Recognition of a P-II protein by a minibinder

The target was nitrogen regulatory protein P-II from Magnetococcales, a member of a family of signalling proteins that coordinate nitrogen metabolism. Its site combined a hydrophobic sheet surface with an exposed strand edge. Every binding effect described here is a prediction drawn from computed structures, not a measurement.

Target sequence: MGWKLVVVTVRPQLTERILNAARQSGAMGATIIPARGTIPQESRSFLGLALDNQRDLILFLLDEARVLAVTRAIHLDGDLDAPGTGMLFVLDVEQALGLRGQLLASETEIREQYN

Starting binder sequence: GIEIEFEADEEKVVIIVKLPGGPPIFAIEFDIKDLELSEEDLEELKEAIKEDDNEKIAAAILKAILKNFEKESQ

This is the structural model for those sequences.
């Protein structure tokens, strides 16, 4: 059984909604860290966007069997399809400890969040 | 897919989201103190920062995150 770290960044007013969705799907607990969303200055020229706003960084440690159910619940109930709401990605805990700047992420979940 | 990088200095961690081979598209920044590192883990992170070794930086940060979950799950 592998462990995954689910990382969610959202506007703080959405944090309780994310936590409730995750709990209803079987997540046991979360770590919440106050954070700031931003785009490095070089990327602003490329995208023409600035994401300098307050976020909560919400972290869930899940076994692999729960990841799909929890991430889908967060995506749907957290309204992450709305532009500018937040982002969700998944890190492989075992590979993360040996990182070379590369992490596993669900392309479907990330692509839905990126828009 | 998406590439994730970690950068840090003595005060802050930045998680950078990038397209494959492309520029950063999003970043999230938080204070290192919020990781509540042990003295040993903080020294490990400081050595990684001093070496400018992003792989070691990411490993130290993720290790600290995982330790917090171990404390909470007891």
């Amino acid at each position: 059984m592998g462990w995954k770290l689910v990382v969610v960044t959202v506007r703080p007013q959405l944090t309780e909604r994310i936590l409730n969705a995750a709990r209803q799907s079987g997540a046991m607990g979360a770590t919440i860290i106050p954070a700031r969303g931003t785009i490095p200055q070089e990327s602003r020229s490329f995208l023409g966007l600035a994401l300098d706003n307050q976020r909560d960084l919400i972290l869930f440690l899940l076994d692999e069997a729960r990841v799909l159910a929890v991430t889908r619940a967060i995506h749907l109930d957290g309204d992450l399809d709305a532009p500018g709401t937040g982002m969700l990605f998944v890190l492989d805990v075992e590979q993360a400890l040996g990182l070379r700047g590369q992490l596993l992420a669900s392309e479907t979940e990330i692509r839905e969040q990126y828009n | 897919g998406i590439e994730i990088e970690f950068e840090a200095d003595e005060e802050k961690v930045v998680i950078i989201v990038k397209l494959p081979g492309g520029p950063p598209i999003f970043a999230i920044e938080f204070d290192i103190k919020d990781l509540e590192l042990s003295e040993e883990d903080l020294e490990e992170l400081k050595e990684a920062i001093k070496e400018d070794d992003n792989e070691k930086i990411a490993a130290a940060i993720l290790k600290a995150i995982l330790k917090n979950f171990e404390k909470e799950s007891q």

The 74-residue binder initially paired its third strand with the target's edge, binder Ala27 and Glu29 making backbone hydrogen bonds to Thr38 and Arg36. Its first two strands rested on target Met87, Phe89 and Leu91, and its second helix covered Leu5, Leu59 and Leu61. Each variant was made from the best design so far, the template, and compared with it.

The I25P/F26H/L62M/F69V variant had predicted binding on par with the template's. Binder Met62, in the second helix, settled onto target Leu5, Leu91 and Ala96, which leucine had only grazed, while Val69 gave up the phenylalanine's contacts with Ala30 and Phe60. Gain and loss may have cancelled, and the starting design remained the template.

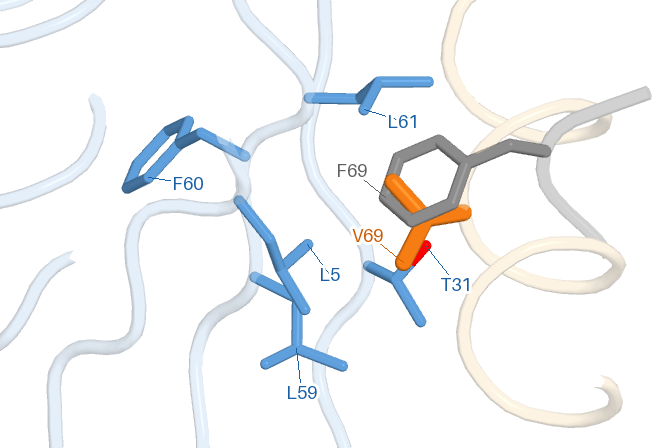
F69V near target Leu5, Leu59 and Leu61, with the old binder laid onto the new pose, the old side chain gray, the new orange and target residues blue. Only one of the repeated predictions is pictured each time, with dashes for its possible hydrogen bonds; the discussion ignores those that don't recur across predictions.

Binding of F6V/I25P/D31A/A58G was computed to be far weaker. Binder Ala31 could not keep aspartate's salt bridge to target Arg36, and Val6 lost a light touch on Leu91. Gly58 may also have destabilized the second helix, although no mutation was tested alone.

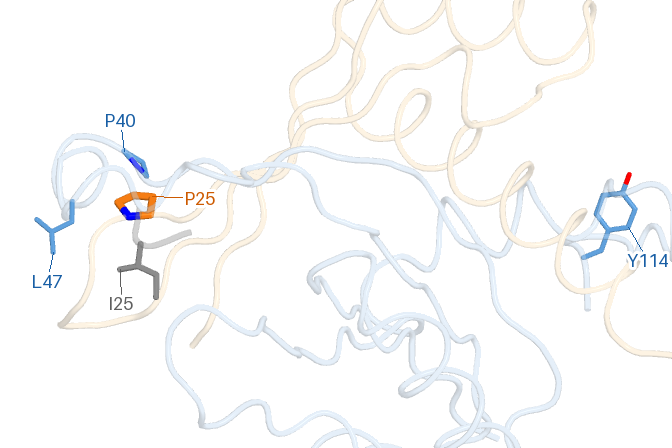
I25P with target Pro40, Leu47 and Tyr114.

I4K/F6H/E29Q/E55D was predicted to bind much more loosely, and could not be placed reliably on the target. Binder Ile4 had lain against target Phe89 and Leu91, an unfavorable setting for a charged lysine. Glutamine at 29 also removed the charge that had paired with target Arg36.

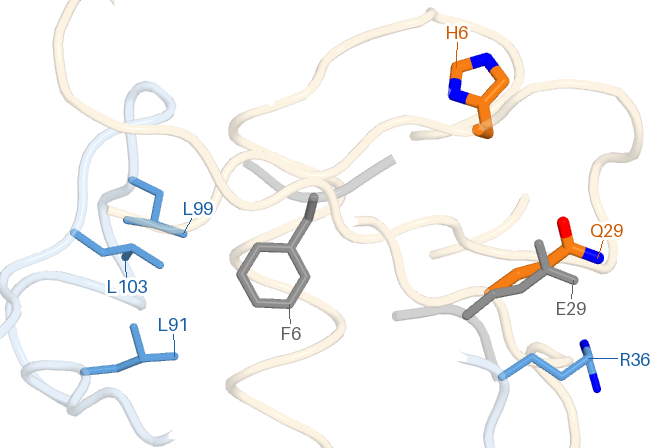
E29Q and F6H, laid onto the earlier pose, with target Arg36, Leu91, Leu99 and Leu103.

For I65F/E72L, modelled binding matched the template's. In the second helix, Phe65 kept target Leu59 but exchanged Leu5 for Ile33, and Leu72 rested on Ala30, which glutamate had only skimmed. The added hydrophobic bulk apparently redistributed the packing without improving it.

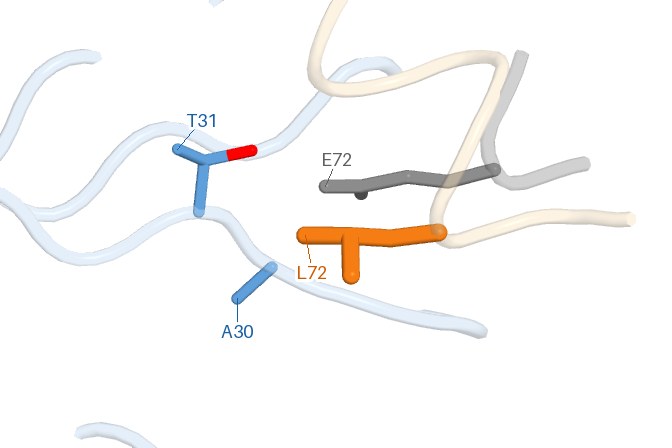
E72L with target Ala30 and Thr31.

The P23I/F26Y/A59M/L66P variant was expected to bind less strongly than the template. Binder Tyr26 gained a hydrogen bond to target Thr9, but Pro66 lost leucine's hold on Leu61 and Val93. Proline lacks the amide hydrogen that a helix needs, making it a plausible source of the loss.

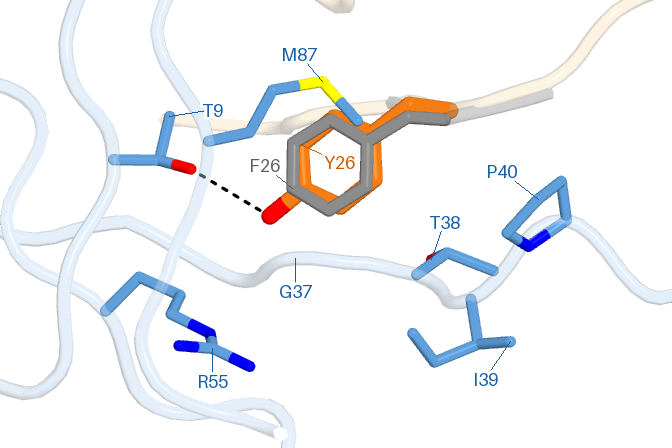
F26Y with target Thr9, Thr38, Arg55 and Met87.

G1S/I2L was probably a tighter binder in the predictions, and became the template. Neither N-terminal position made lasting contact with the target before or after, so direct contacts did not explain the gain.

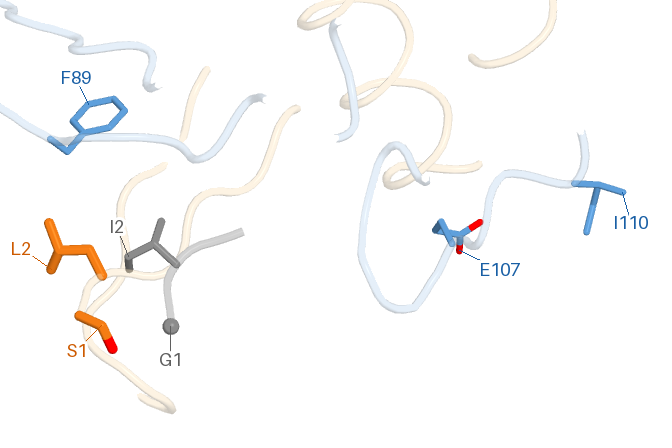
I2L and G1S with target Phe89, Glu107 and Ile110.

Predicted binding of V17L/F26V/E55R/L66E was much weaker than that of the new template. Binder Val26 no longer reached target Thr9 or Met87, and Glu66 lost the hydrophobic cluster of Leu61, Val93 and Leu97. These losses apparently outweighed any relief from removing binder Glu55, which had lain near the like-charged target Glu107.

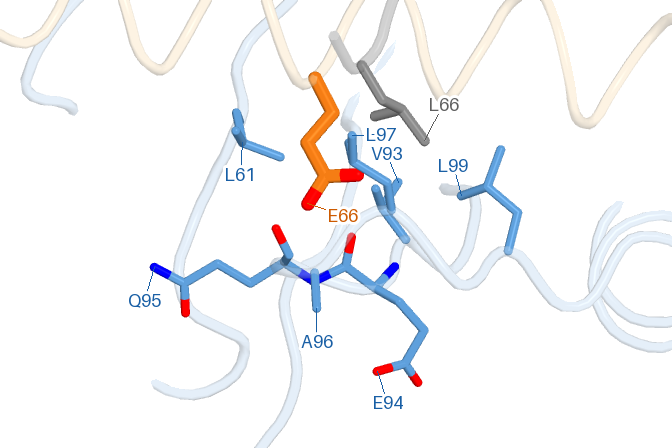
L66E with target Leu61, Val93, Leu97 and Leu99.

A27L/D34A was modelled to bind as strongly as the template, which was retained. Binder Leu27 kept the backbone bond to target Thr38 and packed on Pro40 instead of Phe46. In the binder's loop, Ala34 touched target Ile33 as aspartate had, suggesting that the carboxylate was dispensable.

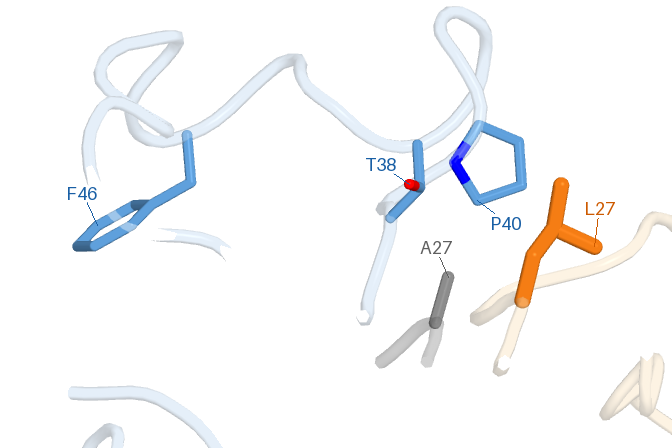
A27L with target Thr38, Pro40 and Phe46.

The predictions made E7L/A8V/I25M/E70Y a far looser binder. Glu7, in the binder's first strand, had hydrogen-bonded to target Ser45 and the backbone of Phe46 and Leu47, which leucine's side chain could not do. Other contacts with Phe46 also disappeared, and the new packing of binder Tyr70 on target Leu61 evidently did not compensate.

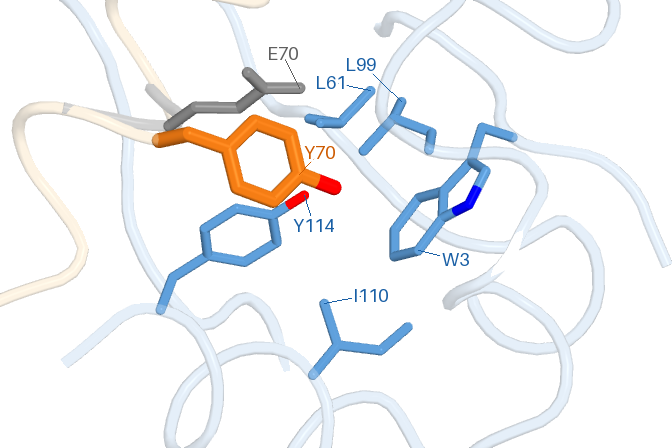
E70Y with target Trp3, Leu61 and Leu99, the old binder laid onto the new pose.

For A27L/I28E, computed binding was weaker than the template's. Binder Ile28 had packed on target Ala35, Arg55 and Leu57; glutamate hydrogen-bonded to Thr9 but lost Leu57. Since A27L had been tolerated earlier, the likelier cause was the cost of stripping water from a carboxylate at position 28.

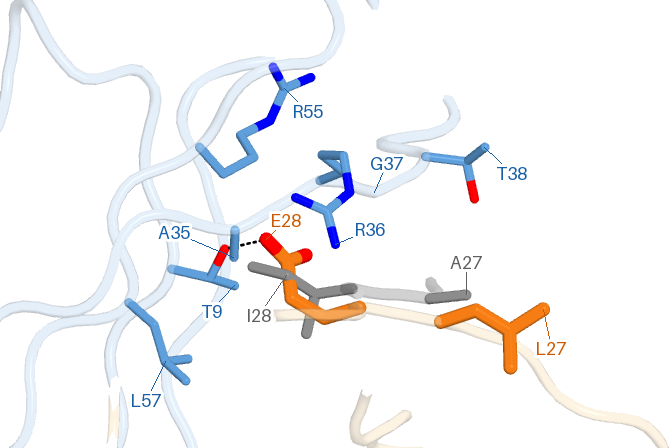
I28E and A27L with target Thr9, Ala35, Thr38, Arg55 and Leu57.

The V14M/F26L/E55P/I65V variant was also predicted to bind less strongly. Binder Met14 lost target Phe46, Leu26 lost Thr38, and the shorter Val65 kept Leu59 but not Leu5. Thinner packing in several places, perhaps with helix strain from Pro55, could account for the result.

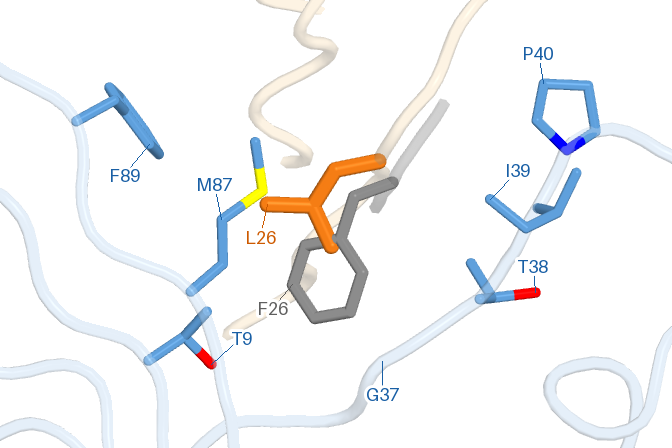
F26L with target Thr9, Thr38 and Met87.

I25M/I28E/A59F/L66M was expected to be much looser than the template. Binder Glu28 made hydrogen bonds to target Thr9 and the Gly37 backbone, but again put a charge among largely nonpolar neighbors. Met66, though hydrophobic, only brushed target Leu61 and Leu103, suggesting that leucine's branched shape mattered.

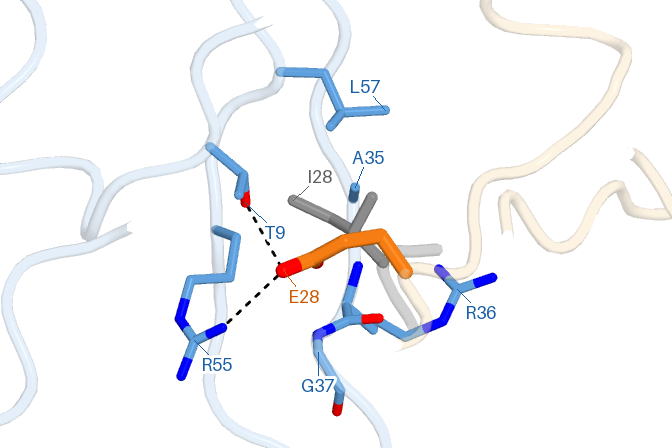
I28E with target Thr9, Gly37, Arg55 and Leu57.

Predicted binding of F26Y/L35M was level with the template's, and it was not carried forward. Binder Tyr26 preserved the ring's packing on target Thr9, Thr38 and Met87 and added hydrogen bonds to Thr9 and Arg55, which may simply have replaced bonds to water. Binder position 35 stayed at the fringe of target Ile33.

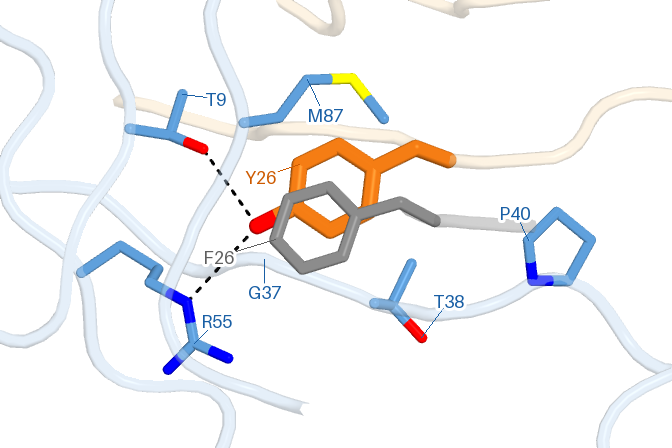
F26Y with target Thr9, Thr38, Arg55 and Met87.

I25Y/A27K/E29R/L66N was computed to bind far less strongly, with no dependable bound structure. Binder Lys27 and Arg29 put positive charge on the strand that had paired beside target Arg36, and Asn66 replaced a hydrophobic contact residue with a polar one. Repulsion and lost packing were both plausible causes.

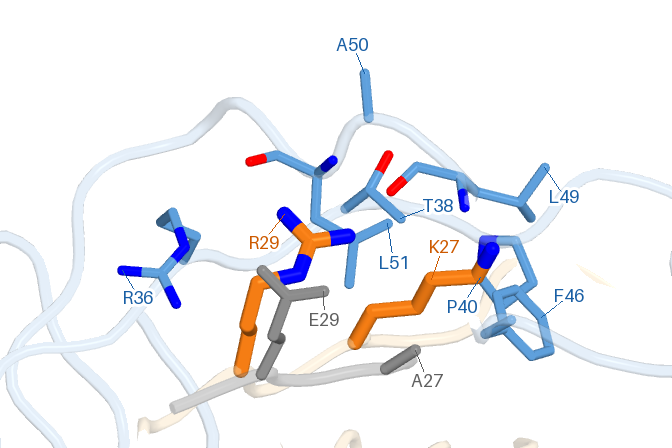
E29R and A27K, laid onto the earlier pose, with target Arg36, Thr38 and Phe46.

P24I/E29W was probably indistinguishable from the template in modelled binding, and the template stood. Binder Ile24 lost proline's contacts with target Pro40 and Phe46. Trp29 gave up the salt bridge but kept the backbone bond to target Arg36 and lay along Arg36, Gly37 and Thr38, so aromatic packing may have substituted for charge pairing.

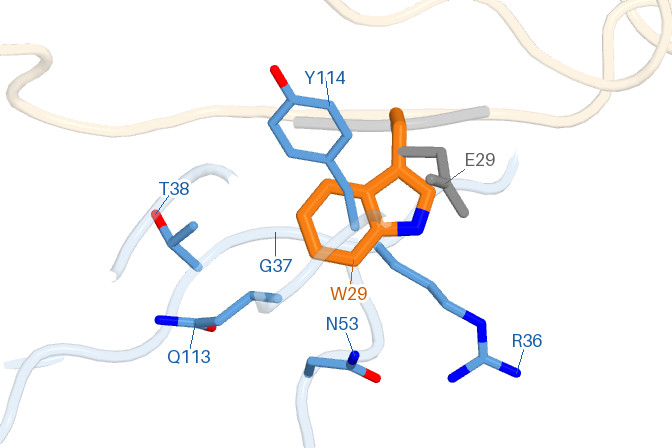
E29W with target Arg36, Gly37 and Thr38, the old binder laid onto the new pose.

The D34A/L62M/F69A/S73N variant had stronger predicted binding and became the template. Binder Met62 packed on target Leu5, Leu91, Ala96 and Leu103, while the small Ala69 retained only Leu61 and Ala34 stayed on Ile33. Unlike serine, binder Asn73 engaged the target, touching Met28 and hydrogen-bonding to the backbone of Gly29 and Leu61.

The pose also shifted: contacts with target Phe46 were lost, and binder Leu2 and Ile4 formed backbone bonds to Ala105 and Leu103. D34A and L62M had each appeared in neutral variants, so the gain may have depended on the combination.

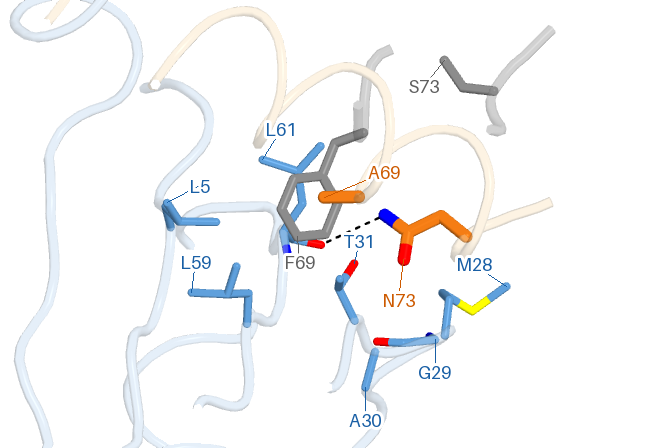
F69A and S73N with target Met28, Gly29, Leu59 and Leu61.

Binding of E3Y/I4N/E7V/E29Y was predicted to be far weaker than this template's, and no trustworthy pose emerged. Binder Ile4 had packed on target Phe89, Leu103 and Ala105, a surface ill suited to asparagine. Tyr29 removed the salt bridge to target Arg36, but the earlier tolerance of tryptophan made position 4 the stronger suspect.

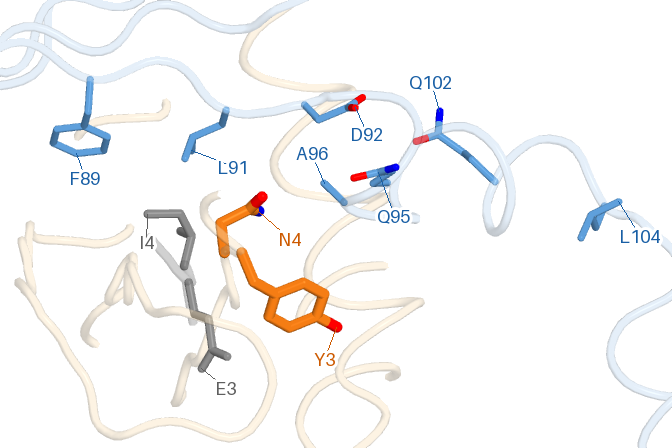
I4N and E3Y with target Phe89, Leu91, Gln102 and Leu104.

A27L/L66Y was probably looser than the template, according to the models. Binder Leu27 again kept its bond to target Thr38 and touched Pro40. Tyr66 held target Val93 but exchanged Leu97 for Leu61, and binder Asn73 lost its bond to Gly29, suggesting that the larger ring disturbed the seating of the helix.

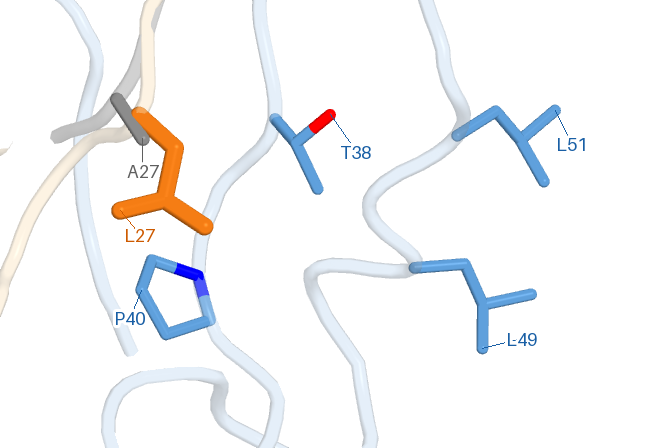
A27L with target Thr38, Pro40, Leu49 and Leu51.

The best design overall carried G1S/I2L and D34A/L62M/F69A/S73N. It had a confidently modelled interface and was predicted to bind far more strongly than the starting design.

Final binder sequence: SLEIEFEADEEKVVIIVKLPGGPPIFAIEFDIKALELSEEDLEELKEAIKEDDNEKIAAAIMKAILKNAEKENQ

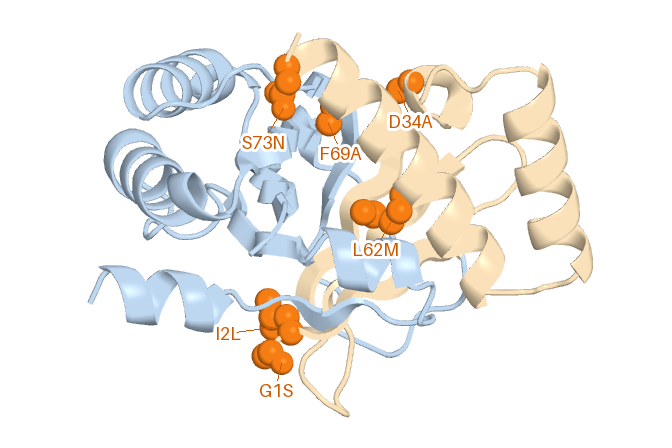
The final complex, with the target pale blue, the binder pale orange and side chains that differ from the start as orange spheres.

For this target, the predictions favored a binder that paired with two strands, through positions 27 and 29 at target Thr38 and Arg36 and positions 2 and 4 at Ala105 and Leu103. Hydrophobic side chains carried the surface between them: binder Ile4 and Val17 on target Phe89, phenylalanine or tyrosine at 26 on Met87, and Ile28 and Phe30 on Leu57. Glutamate or tryptophan at 29 suited target Arg36. In the second helix, the favored set was Met62 and Ile65 over target Leu5, Leu66 against Val93 and Leu97, and a small Ala69 together with Asn73 bonding to the target's backbone.

The predictions argued against polar or charged residues at binder position 4, glutamate at 28, positive charge facing target Arg36, proline within the second helix and replacement of Leu66. Because these mutations always came with others, their individual costs remained inferences.